# Nanobody mutations at a mixed polar and nonpolar site on a rhodanese-like protein

The site on this rhodanese-like domain-containing protein from Niabella posed a problem of mixed chemistry. Nonpolar side chains, which favor burial, lay beside amides and a carboxylate, which need polar partners when water is displaced. A nanobody had to accommodate both.

Target sequence: MTALGIEAFSQFAEQGLTIIDIRSTELLKQGFIKGSISLGSPAIFGAQIGTLSGFSLSSGFSPVLLVGDAVQDFEPFLQQLPNGSNNWVKGYLEGGFNAWEKAGGAVDLIIDVEVDELIMDIPFDENLVIMDIRPAVNFGNGHLKDAVSLPLAQINDPLRISAIEENDNLYIVGENDDAAFLAATILKKQDIHNLRVVLGGWEVIQSEKKAQIVKEPGMLN

Starting nanobody: QVQLQESGGGLVQAGGSLRLSCAASGITLSDFNAAWYRQTPGKQRERIAIIYVDGDIDYVDSVKGRFTISRDDAKNTMYLQMNSLIPEDTAVYYCNLRAPILLPGTEFWGRGTQVTVSS

In silico complex, binder last:
Amino acid sequence: MTALGIEAFSQFAEQGLTIIDIRSTELLKQGFIKGSISLGSPAIFGAQIGTLSGFSLSSGFSPVLLVGDAVQDFEPFLQQLPNGSNNWVKGYLEGGFNAWEKAGGAVDLIIDVEVDELIMDIPFDENLVIMDIRPAVNFGNGHLKDAVSLPLAQINDPLRISAIEENDNLYIVGENDDAAFLAATILKKQDIHNLRVVLGGWEVIQSEKKAQIVKEPGMLN
Amino acid sequence: QVQLQESGGGLVQAGGSLRLSCAASGITLSDFNAAWYRQTPGKQRERIAIIYVDGDIDYVDSVKGRFTISRDDAKNTMYLQMNSLIPEDTAVYYCNLRAPILLPGTEFWGRGTQVTVSS
């Protein structure tokens, strides 16, 4: 896999190649390359990299750029790629995210909140929108009261995106942090910036005694 | 090379049924959000049904209960079963595939097939 210096990496990004940040969500929370997409573990990388391209059978597909930390082990991520798909990755940023920062590259942030903070804010924020990015079946089996279902598979649908209002204070709920930060980076790339990731996701919400959890009527059996 | 090939349009009497097909080549259809659009004369193209990569399905209100979208992964083909047709369903019907996550989304269109419902 090709190591790219900051100049070559930046040139490919300017040509439109997607930057995939494979650092853990703990590192991503401290800052990430503006416009990059989070795939913060080998599991979510394997699950989403093929659907992210949509070009797996097209001669016109664009490979991706990777960014890790300075000592990133890429092998666990590369093992998630199908055989014969080594051309899906153009290369990685030599020196990782730290090299980007040292070069003065544009950095973005995602605000995160704890579950109990979300629950305390619900009655006092008329513009609070809980956006649940879990699969629709999981949403139907249980979700926070008044949450809006926008599954990750549907997050790039123009009709769904156009329904998000400018004043909506979005709270992103995923199955876990990996899924939630992926969804958040996709939304920020679409210029939706008024969002927060709910740390711990559905797993933590289920154990929170103050959480009001409801089921879809058609999903009760 | 990606191609979407539509079939099954034609002339039908009100109350009748048609099944539209959209066969895909050069791509795996189940990797995309797959939709049917229609365009009536003098109006904008309208999405009427979608099946997402996660299997979730949505319809516009005017076709709910009458139309059914489906796909056959083995044939790499999407369908629209159209029942209880009315003259207002007269339109050119298009199939559409859109990448689920990546921006700008990769999108493919069929050439369209005419459906005409006579009263």

All structures and binding effects were computed and would need confirming by experiment. Each variant was made from, and compared with, the best design so far, called the template. Mutations were in the binder, and numbering runs sequentially along each chain rather than by an antibody scheme.

## I101→L and L103→Y

In silico, I101→L with L103→Y in CDR3 left affinity about unchanged. Binder L101 kept contact with target L52 and I186 and added Q48, T51 and L152, but lost a backbone hydrogen bond to N156. Binder Y103 met target N156 and Q190, as leucine had. Gains and losses may have cancelled, and the template was kept.

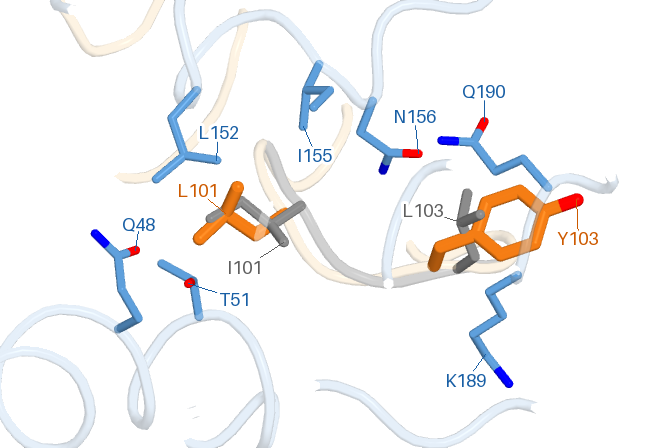
I101→L and L103→Y near target Q48, T51, L152 and N156, with old side chains gray, new ones orange and target residues blue. Throughout, dashed lines are the polar contacts of just the one model drawn; the discussion ignores those that don't recur across predictions.

## I50→Y

I50→Y in CDR2 was predicted to make the binder less potent at binding, and was dropped. Isoleucine had only grazed target D157, whereas tyrosine packed against it. An added ring may have hindered solvation of this carboxylate, already paired with binder R47 and Y52.

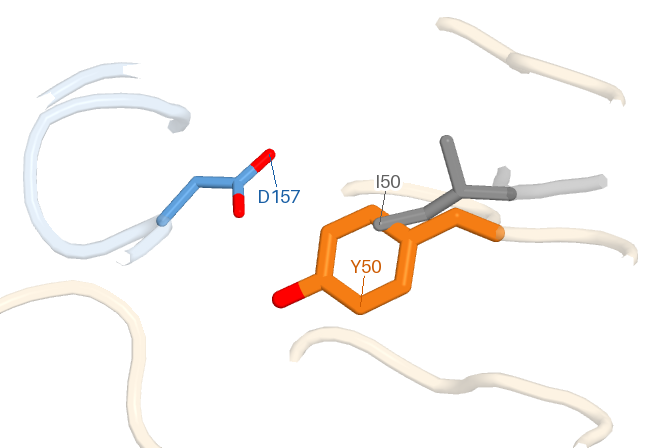
I50→Y beside target D157.

## D54→L and L102→W

For D54→L in CDR2 with L102→W in CDR3, predicted binding strongly favored the template. Binder D54 had rested on target A153, while binder L102 had contacted target L52 and made a backbone hydrogen bond to N156. The variant could not be placed reliably. The bulky indole may have fitted poorly, but the two effects were not separated.

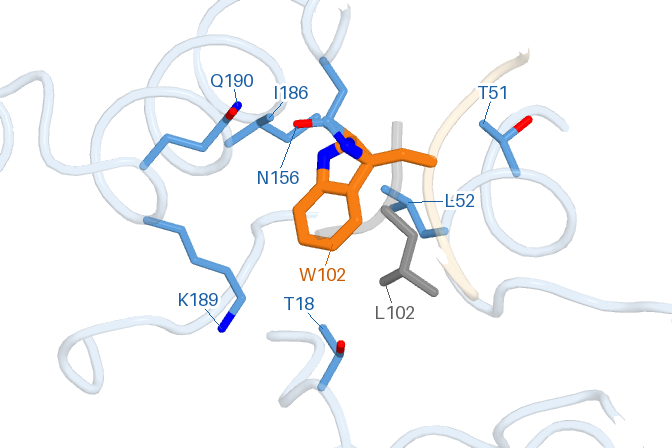
L102→W among target T18, T51, L52, N156 and I186.

## T28→I and Y52→Q

T28→I in CDR1 with Y52→Q in CDR2 greatly weakened predicted affinity and was discarded. No dependable binding geometry emerged. Binder T28 had lacked a stable contact, whereas binder Y52 had packed on target Q154 and D157 and hydrogen-bonded to the latter. Losing the tyrosine was therefore the likelier cause, though it was not tested alone.

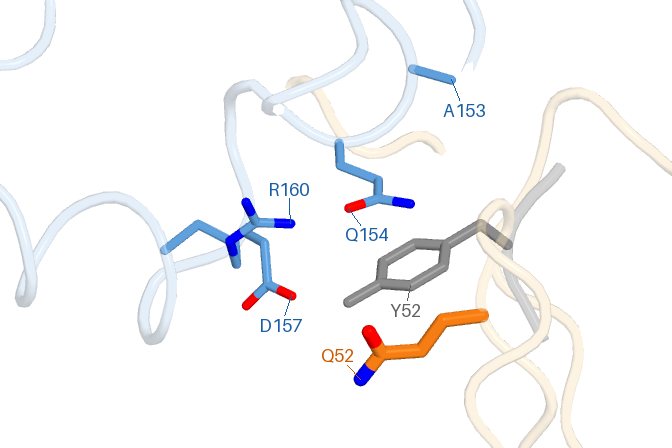
Y52→Q near target A153, Q154, D157 and R160.

## D31→F and R98→F

After D31→F in CDR1 and R98→F in CDR3, computed affinity was higher, and this variant became the template. Binder D31 had merely brushed target S56, but F31 lay against target T51, S53 and G54. Binder F98 extended the arginine's contact with target P158 to N156 and D157. Both rings plausibly buried surface without the cost of desolvating a charge.

The pose also shifted. Binder I27 reached target F55, and binder T28 formed a backbone-to-backbone hydrogen bond with target G54, while binder I101 and L102 left target L52.

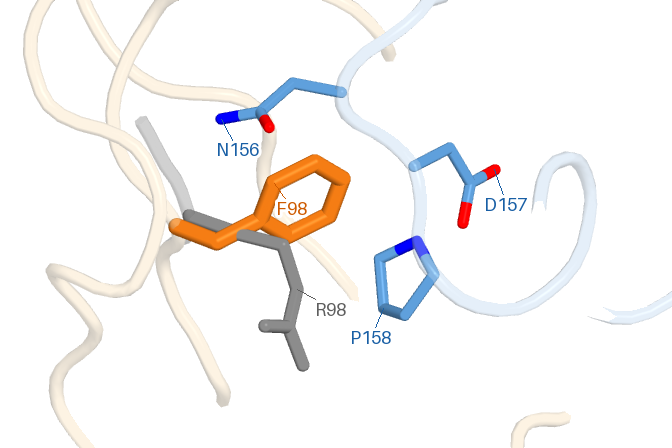
R98→F against target N156, D157 and P158.

## A99→G

Judged against the template, A99→G in CDR3 conferred improved predicted binding and was carried forward. Alanine's backbone hydrogen bond to target N156 gave way to a marginal contact. Binder P100 gained target F55 and binder I101 gained target I155, although I101 lost target L182, and binder T106 and F108 eased off F55. Glycine's backbone freedom may have let the loop settle more favorably.

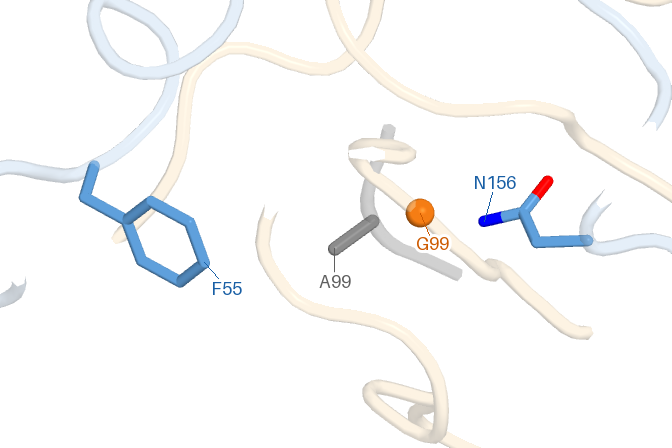
A99→G near target F55 and N156.

## F31→D

In silico, the CDR1 reversion F31→D lowered affinity sharply, so phenylalanine stayed. Aspartate hydrogen-bonded to target S56 instead of packing on target S53 and G54. The pose moved, and despite new contacts elsewhere, binder I27 and T28 lost their hold on target F55 and G54. This single mutation supported a role for F31 in seating CDR1.

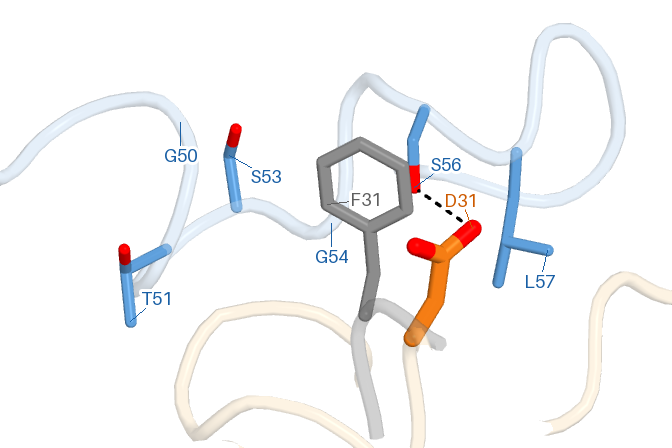
F31→D near target G50, T51, S53, G54, S56 and L57.

## F32→N

F32→N in CDR1 was expected to render the binder far less potent at binding, and was rejected. The ring had covered target G54 and F55, which the small, polar asparagine scarcely reached. Binder I101 also lost target I155. New backbone hydrogen bonds from binder G99 and P100 to target N156 apparently could not replace the nonpolar packing.

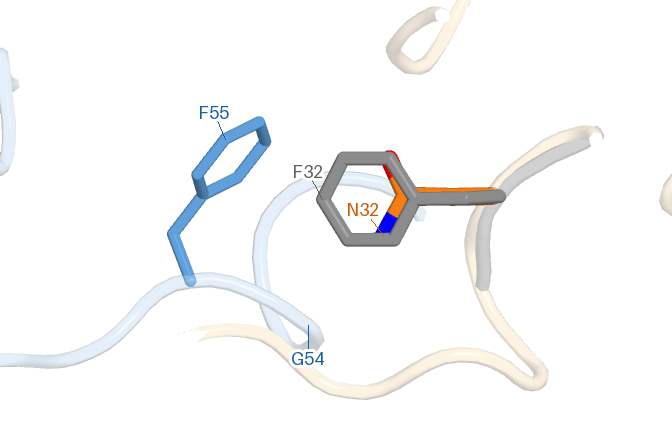
F32→N beside target G54 and F55.

## D54→E

D54→E in CDR2 roughly tied with the template in predicted binding and was not adopted. Like aspartate, glutamate packed on target A153 and Q154 and hydrogen-bonded to Q154. The longer acid seemed to serve equally well, although binder I101 lost its packing on target N156.

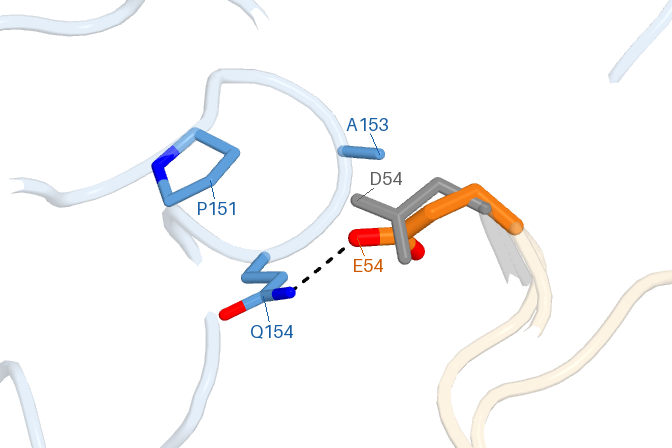
D54→E near target P151, A153 and Q154.

## D54→T

D54→T left modelled affinity about as it was, and the template stood. Threonine only skimmed target A153, and the hydrogen bonds to target Q154 from binder positions 54 and 56 both disappeared. These bonds probably contributed little net energy, as is common where water can substitute.

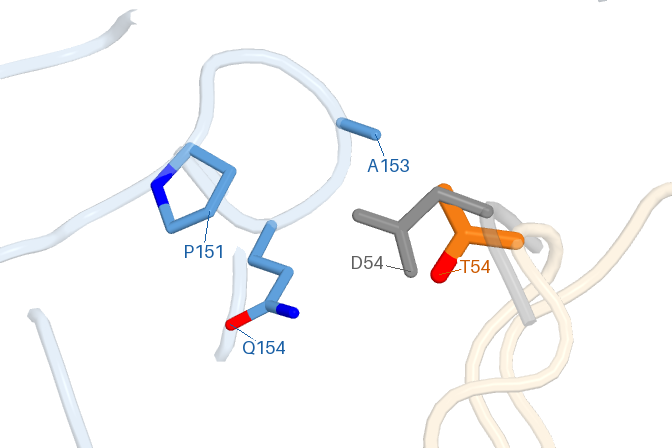
D54→T near target P151, A153 and Q154.

## I101→L and L103→E

After I101→L and L103→E in CDR3, predicted affinity was lower, and neither was retained. Binder L101 kept target L152, N156 and I186 but lost I155. Binder L103, by now packed on target L52, F55 and P63, gave way to a glutamate that hydrogen-bonded to target T18, while binder L102 lost its own backbone bond to T18. Replacing nonpolar packing with a charge was a plausible cause, but the pairing left this unproven.

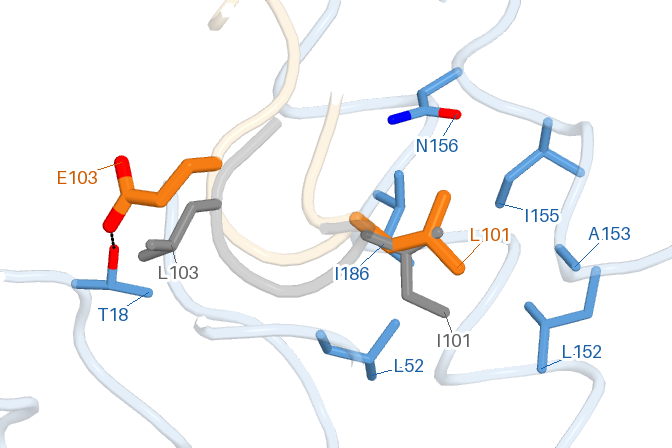
I101→L and L103→E near target T18, L52, L152, I155 and I186.

## F98→W

Relative to the template, F98→W in CDR3 conferred greatly diminished predicted binding and was set aside. Both rings packed on target N156, D157 and P158. Binder G99 gained a backbone hydrogen bond to target N156, but binder I27 and T28 lost their contacts with target F55 and G54. The larger ring may have nudged CDR1 out of place.

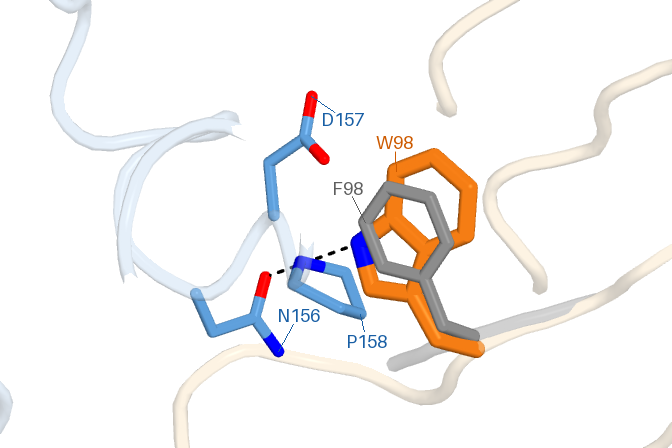
F98→W against target N156, D157 and P158.

## F108→Q

In silico, F108→Q in CDR3 reduced affinity, and the template was unchanged. Phenylalanine had made only glancing contact with target F55, and glutamine made no persistent contact. Binder I27, F32 and D54 lost packing on target F55, G54 and Q154, respectively, suggesting that the ring had supported the interface indirectly.

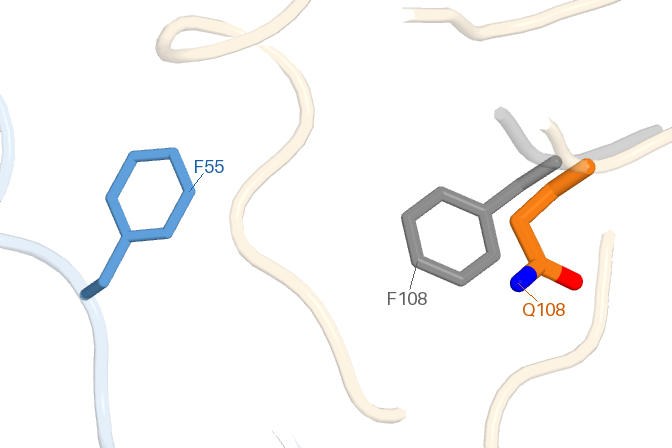
F108→Q near target F55.

## N33→K

N33→K in CDR1 was predicted to make the binder much less potent at binding, and was not kept. Asparagine had lightly touched target A153 and N156, and the lysine variant yielded no trustworthy pose. A long, charged side chain may have lacked room, but these sparse contacts did not explain so large an effect.

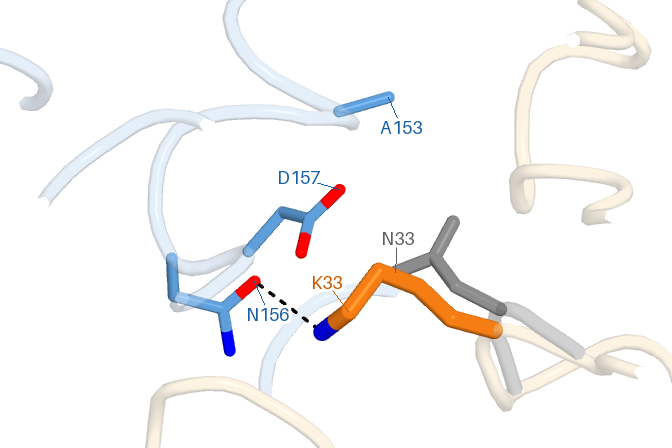
N33→K near target A153, N156 and D157.

## V53→I

For V53→I in CDR2, predicted binding was essentially a tie, so valine remained. Both side chains sat at the fringe of target A153, and the extra carbon apparently found little to bury. Binder F108 gained packing on target F55 without evident benefit.

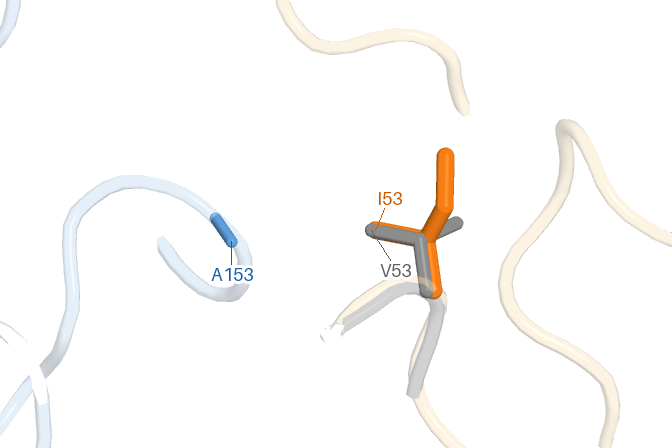
V53→I beside target A153.

## The resulting nanobody

The best design carried D31→F, R98→F and A99→G. It had a confidently modelled interface and was predicted to bind far better than the starting nanobody.

Final sequence: QVQLQESGGGLVQAGGSLRLSCAASGITLSFFNAAWYRQTPGKQRERIAIIYVDGDIDYVDSVKGRFTISRDDAKNTMYLQMNSLIPEDTAVYYCNLFGPILLPGTEFWGRGTQVTVSS

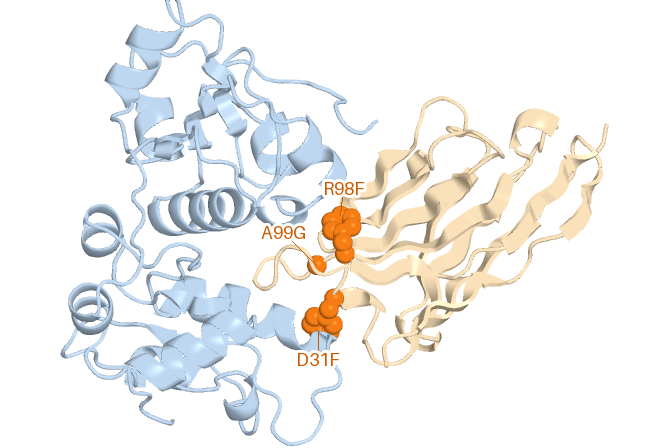
The final complex, with the target pale blue, the binder pale orange and side chains that differ from the start as orange spheres.

## What the target wants from a binder

The predictions favored aromatic rings at binder 31 and 32 over target S53, G54 and F55, accompanied by I27 packing and the T28 backbone hydrogen bond. In CDR3, they favored phenylalanine over tryptophan at 98, glycine at 99 and a supporting phenylalanine at 108. Nonpolar binder residues 100 to 104 covered a surface including target L39, L52, F55, L152 and I186.

On the polar side, the favored design served target D157 with a salt bridge from framework R47, which was never varied, and a hydrogen bond from binder Y52. Binder 53 and 54 tolerated modest changes.

The predictions disfavored aspartate at binder 31, amides at 32 and 108, lysine at 33 and tyrosine at 50. Less certainly, because they were tested only in pairs, they also disfavored Y52→Q, L102→W and L103→E. Overall, they favored well-fitted nonpolar packing over extra hydrogen bonds gained at its expense.